Scientist: The target is an MPN domain-containing protein from Chloroflexota: MRGQIVAQARAEYPNEACGVIVGDLCAAEGGKALRFEPARNKAASPYRYEIEPEDLLRLTIATDDADEVFWGIVHSHTHTPAVPSPTDVGLALYPDALYVLVSLSDLEVDPGTGAPSLRAWRIVDGEVHEVDVE

The starting nanobody, numbered sequentially rather than by an antibody scheme, is: QVQLQESGGGLVQPGGSLRLSCAASGFTVSDYYMNWVRQAPEKGLEWVSAIVGRRGTIYYKDSVKGRFTVSRDNAKNTLYLQMNSLKPEDAAQYYCAKIGKTSRSSGYYRGQGTQVTVSS

Colleague: All structures and binding outcomes here are computed predictions, not measurements.

Scientist: What does swapping the binder's tyrosine 59 to aspartate do?

Colleague: Tyr59, in CDR2, lies against target Lys42, Glu50 and Pro53, hydrogen bonding to Glu50. The mutant ranks about level, so the start remains the working design. Asp59 keeps the Lys42 contact but sits near Glu50, so attraction and repulsion may cancel.

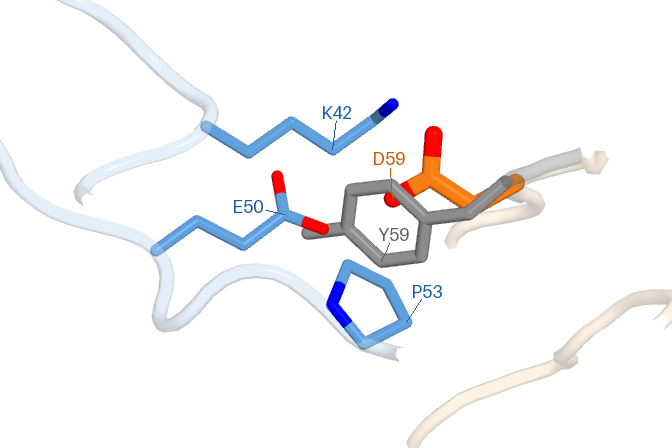
Tyrosine 59 to aspartate, with the old side chain gray, the new one orange, and target Lys42, Glu50 and Pro53 blue. The close-ups each come from a single predicted structure, whose polar contacts are dashed; some don't hold up in repeat predictions, and the text doesn't count them.

Scientist: And isoleucine 99 to aspartate with lysine 101 to glutamine, in CDR3?

Colleague: Ile99 rests on the target's helical Leu56, Leu57 and Thr60. Lys101 meets target Leu93 and Pro95, bonding backbone to backbone with Leu93. Predicted binding is essentially unchanged, and neither swap is kept. Asp99 leaves the leucines but hydrogen bonds to Thr60, perhaps compensating, while Gln101 shifts to target Val69.

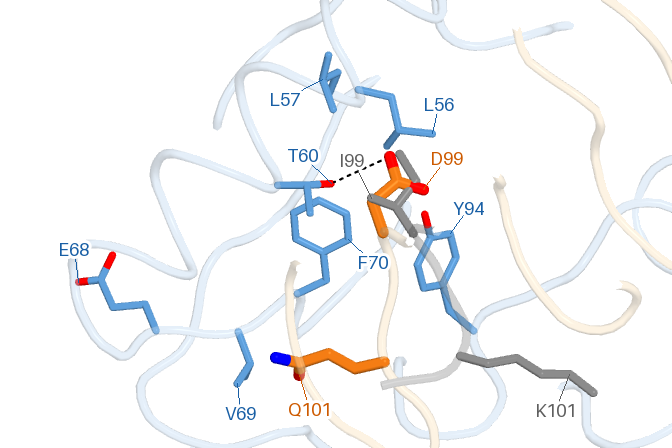
Isoleucine 99 to aspartate and lysine 101 to glutamine, with target Leu56, Leu57, Thr60 and Val69.

Scientist: What about serine 105 to glycine?

Colleague: Ser105, in CDR3, grazes target Asp64, Glu68 and Val69. The prediction hardly moves, so serine stays. Gly105 just brushes Val69, and the hydroxyl probably contributes little.

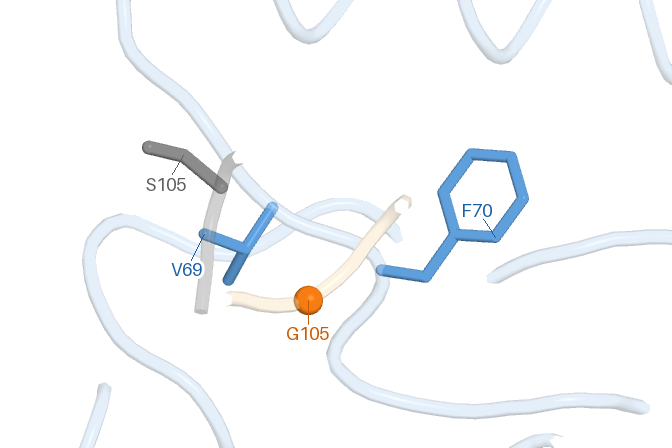
Serine 105 to glycine near target Val69 and Phe70, with the old binder overlaid on the new pose.

Scientist: Suppose that swap comes with glycine 100 to aspartate and tyrosine 108 to alanine.

Colleague: Also in CDR3, Gly100 skims target Leu93 and Tyr94, and Tyr108 covers target Leu57, Thr60 and Ile61. This mutant ranks worse and is dropped. It has no reliable modelled pose, but stripping a ring from the hydrophobic helix or constraining the loop at 100 could hurt.

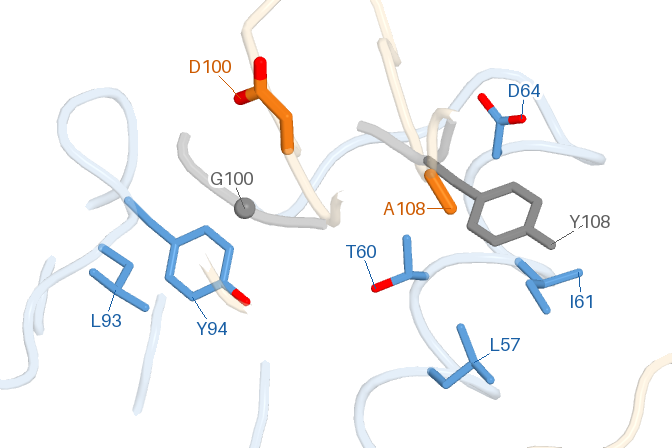
Tyrosine 108 to alanine and glycine 100 to aspartate, with target Leu57, Ile61, Leu93 and Tyr94.

Scientist: How about tyrosine 33 to histidine with serine 103 to lysine?

Colleague: Tyr33, in CDR1, contacts target Leu56 and Leu93. Ser103, in CDR3, lightly touches target Cys26, Glu29, Val69 and Asp96. The pair comes out behind in the prediction and is discarded. Its placement is too uncertain for contacts to explain why.

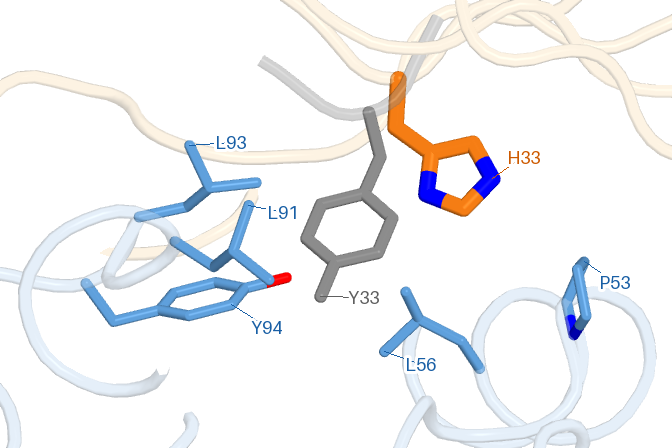
Tyrosine 33 to histidine, with target Pro53, Leu56 and Leu93.

Scientist: And isoleucine 99 to methionine with lysine 101 to glutamine?

Colleague: Again, Ile99 starts on the target helix, and Lys101 on target Leu93 and Pro95. This mutant is predicted to bind far better and becomes the working design. Met99 retains Leu56, Leu57 and Thr60, while Gln101 only grazes target Tyr94. The earlier Asp99 mutant also carries Gln101, so in that background methionine clearly beats aspartate, probably because a flexible, nonpolar chain fits against the leucines. Neither swap alone can be credited with the gain over the start.

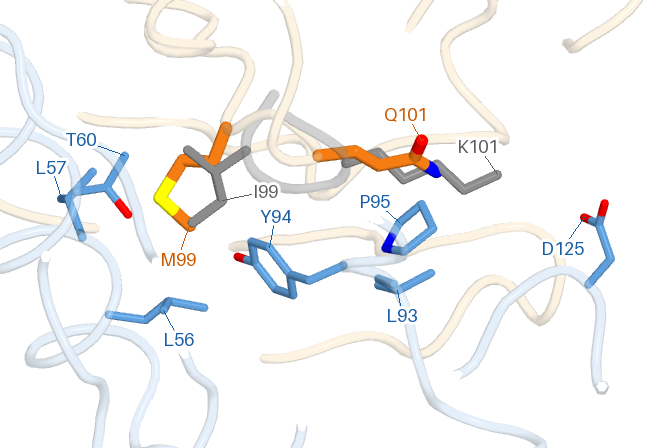
Isoleucine 99 to methionine and lysine 101 to glutamine, with target Leu56, Leu57, Thr60 and Tyr94.

Scientist: What of tyrosine 33 to leucine, arginine 55 to lysine and methionine 99 to leucine?

Colleague: Tyr33 now touches target Leu56, CDR2's Arg55 skims target Gly90 and Leu91, and Met99 spans the helical patch. The combination is predicted to destabilize the complex greatly and is dropped. Leu33 keeps Leu56, Lys55 has no lasting contact, and Leu99 loses Leu56. Branched leucine may lack methionine's reach, though the other swaps could share the blame.

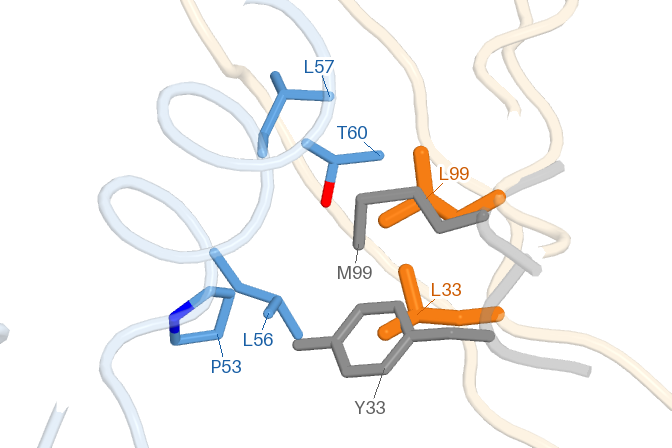
Methionine 99 to leucine and tyrosine 33 to leucine, with target Leu56, Leu57 and Thr60.

Scientist: What does glycine 100 to tryptophan do alone?

Colleague: Gly100 lightly touches target Tyr94. The mutant ranks worse, so glycine stays. Trp100 finds no steady partner, while binder Val37 loses target Leu57 and binder Ser106 loses target Asp64. The loop may need glycine's small size or backbone freedom.

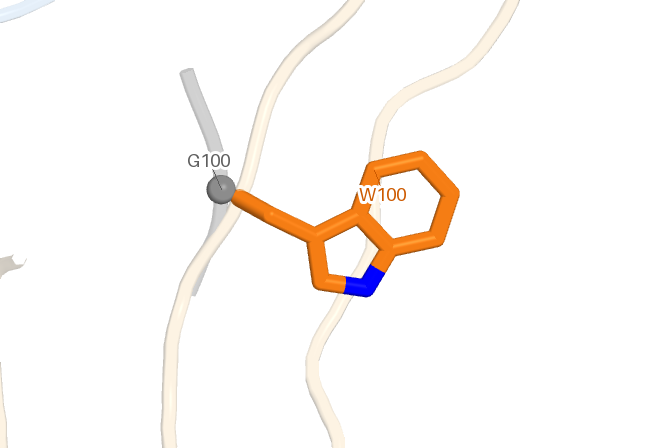
Glycine 100 to tryptophan, with no target residue close enough to draw.

Scientist: And tyrosine 33 to arginine, tyrosine 59 to aspartate and serine 106 to asparagine?

Colleague: Tyr33 sits on target Leu56, and Tyr59 on target Lys42, Glu50 and Pro53. Ser106, in CDR3, hydrogen bonds to target Asp64. The mutant comes out ahead in the prediction, and all three swaps join the working design. Arg33 keeps Leu56, and Asp59 forms a salt bridge with Lys42, though still near Glu50. Asn106 nestles against target Val69 and Phe70, hydrogen bonding to Thr63 and the Phe70 backbone. These polar pairings may outweigh the lost salt bridge between binder Lys61 and target Glu54, but no swap is isolated.

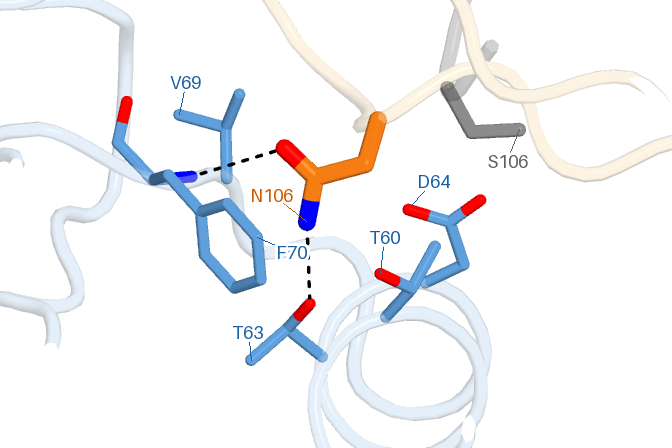
Serine 106 to asparagine near target Thr63, Asp64 and Phe70, with the old binder overlaid on the new pose.

Scientist: What about aspartate 59 to asparagine with asparagine 106 to serine?

Colleague: Those residues hold target Lys42 and the Thr63, Val69 and Phe70 patch, respectively. The mutant ranks about the same and is not adopted. Asn59 loses the salt bridge, but binder Lys61 regains target Glu54, and Ser106 hydrogen bonds to Thr63 and nearby target backbone. One polar network seems to substitute for another.

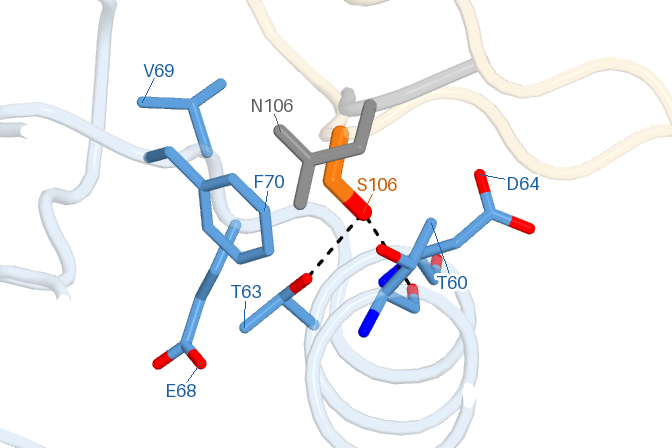
Asparagine 106 to serine, with target Thr60, Thr63, Asp64 and Glu68.

Scientist: And threonine 102 to leucine?

Colleague: Thr102, in CDR3, brushes target Cys26 and Val69. The swap is predicted to stabilize the complex and enters the working design. Leu102 makes no consistent contact itself, but binder Gly100 and Gln101 gain backbone hydrogen bonds to target Tyr94 and Leu93, respectively, and Gln101 meets target Pro95. The benefit is probably indirect, through the loop's shape.

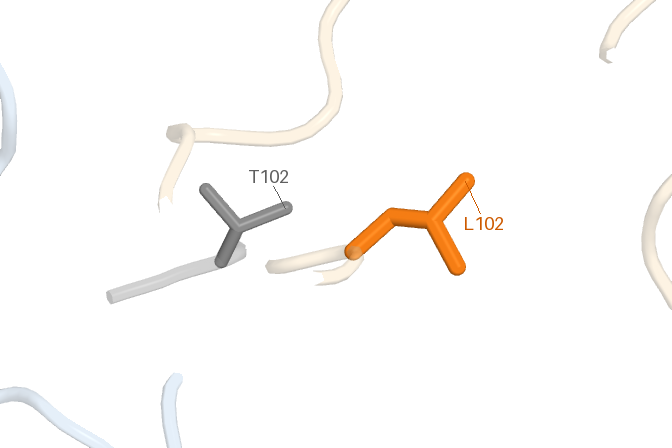
Threonine 102 to leucine, with the old binder overlaid on the new pose and no target residue near enough to draw.

Scientist: How do serine 30 to isoleucine and serine 103 to arginine fare?

Colleague: Ser30, in CDR1, has no steady partner, and Ser103 grazes target Asp96. The prediction is a near tie, and neither is kept. Neither new side chain engages the target consistently, which may explain the tolerance.

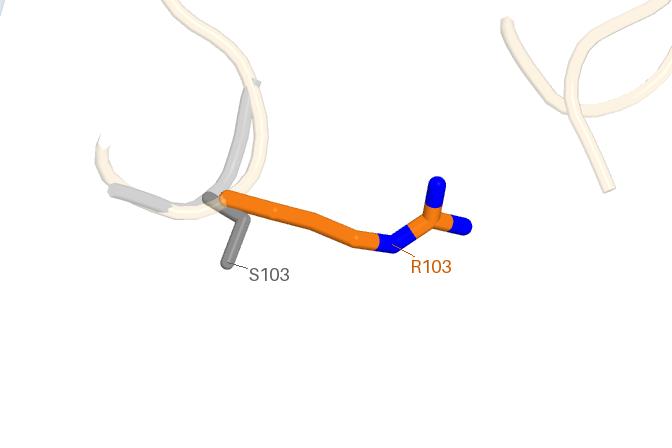
Serine 103 to arginine, with no target residue within drawing range.

Scientist: What about tyrosine 32 to tryptophan, glycine 100 to isoleucine and asparagine 106 to methionine?

Colleague: Tyr32, in CDR1, skims target Leu93. Gly100 bonds to target Tyr94, and Asn106 to target Thr63 and Phe70. The mutant is predicted to bind far worse and is dropped. Trp32 and Ile100 make no lasting contact, and binder Gln101 loses Leu93 and Pro95. Met106 spreads across the target but lacks asparagine's side-chain hydrogen bonds. Losing glycine plausibly distorts the loop, though any of the swaps may contribute.

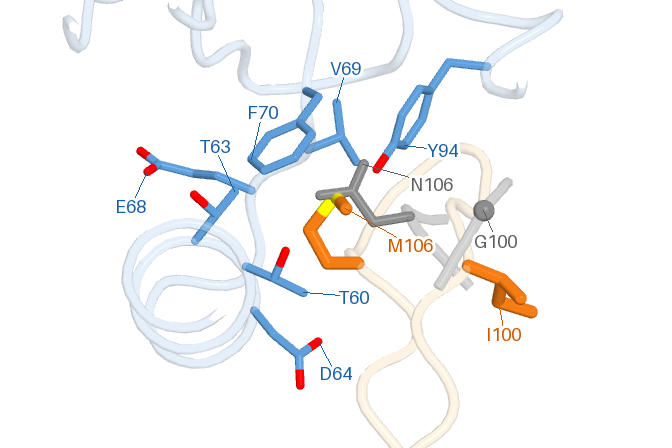
Asparagine 106 to methionine and glycine 100 to isoleucine, with target Thr63, Phe70 and Tyr94.

Scientist: And glutamine 101 to valine with asparagine 106 to serine?

Colleague: Gln101 runs along the target loop from Leu93 to Asp96, hydrogen bonding at both ends, while Asn106 links target Thr63 and Phe70. The pair comes out far behind in the prediction and is set aside. Val101 keeps only target Tyr94, and Ser106 only target Asp64. Since Ser106 is tolerated in another background, the likelier culprit is valine, which is short and has no amide to offer Asp96.

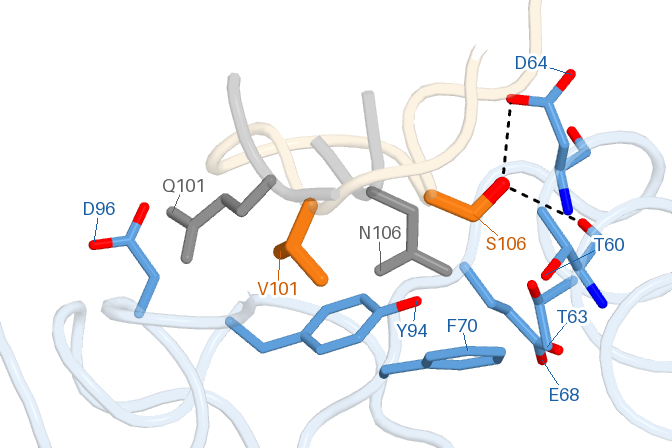
Glutamine 101 to valine and asparagine 106 to serine, with target Asp64, Phe70, Tyr94 and Asp96.

Scientist: What of aspartate 31 to isoleucine with glycine 100 to tryptophan?

Colleague: Asp31, in CDR1, brushes target Leu93, and the Gly100 backbone bonds to target Tyr94. This mutant ranks far worse, so the working design stands. Neither replacement holds the target, binder Met99 loses Leu56, and binder Gln101 loses Leu93 and Pro95. Bulk at 100 again seems to unseat CDR3, though Ile31 may play a part.

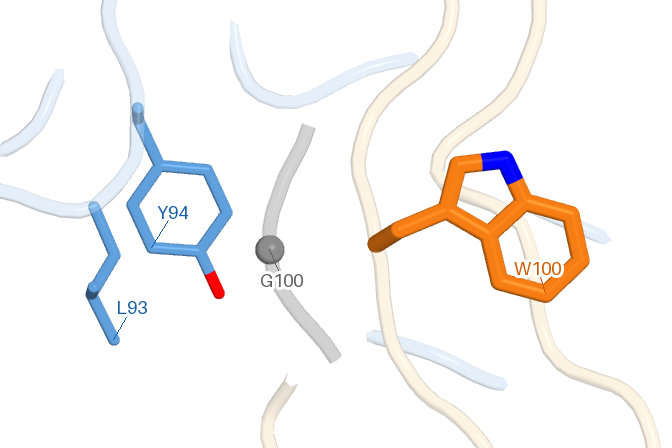
Glycine 100 to tryptophan, with target Leu93 and Tyr94.

Scientist: Which design is best overall?

Colleague: The one carrying Arg33, Asp59, Met99, Gln101, Leu102 and Asn106, which has a confidently modelled interface and is predicted to bind far better than the start: QVQLQESGGGLVQPGGSLRLSCAASGFTVSDYRMNWVRQAPEKGLEWVSAIVGRRGTIDYKDSVKGRFTVSRDNAKNTLYLQMNSLKPEDAAQYYCAKMGQLSRSNGYYRGQGTQVTVSS

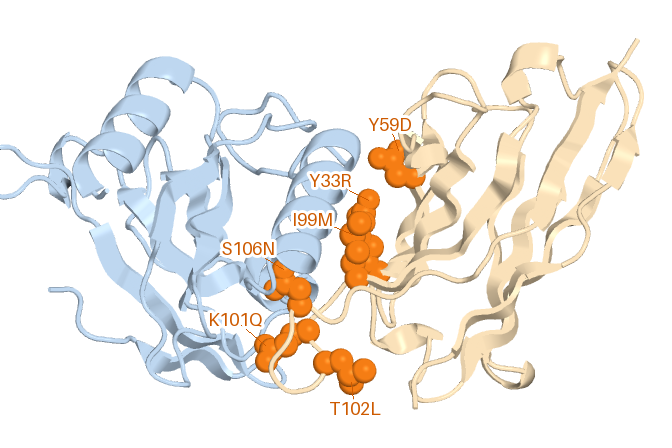
The whole final complex, with the target pale blue, the binder pale orange and the changed side chains as orange spheres.

Scientist: So what does this target want from a binder?

Colleague: The predictions favor nonpolar cover for the target helix from Pro53 to Ile61, supplied by the binder's flexible Met99, aromatic Tyr108, and framework Val37 and Trp47, with Arg33 also resting on target Leu56. Around that, they favor polar partners: Gln101 for target Asp96, and asparagine or serine at 106 for target Thr63. Binder Arg104 and Asp59 form salt bridges with target Glu29 and Lys42, though the latter bridge looks replaceable. Gly100 and Leu102 appear to shape CDR3 so that its backbone meets the target loop.

The clearest thing to avoid is bulk at 100. Valine at 101, leucine at 99 and alanine at 108 also look unfavorable, although each appears only alongside other swaps.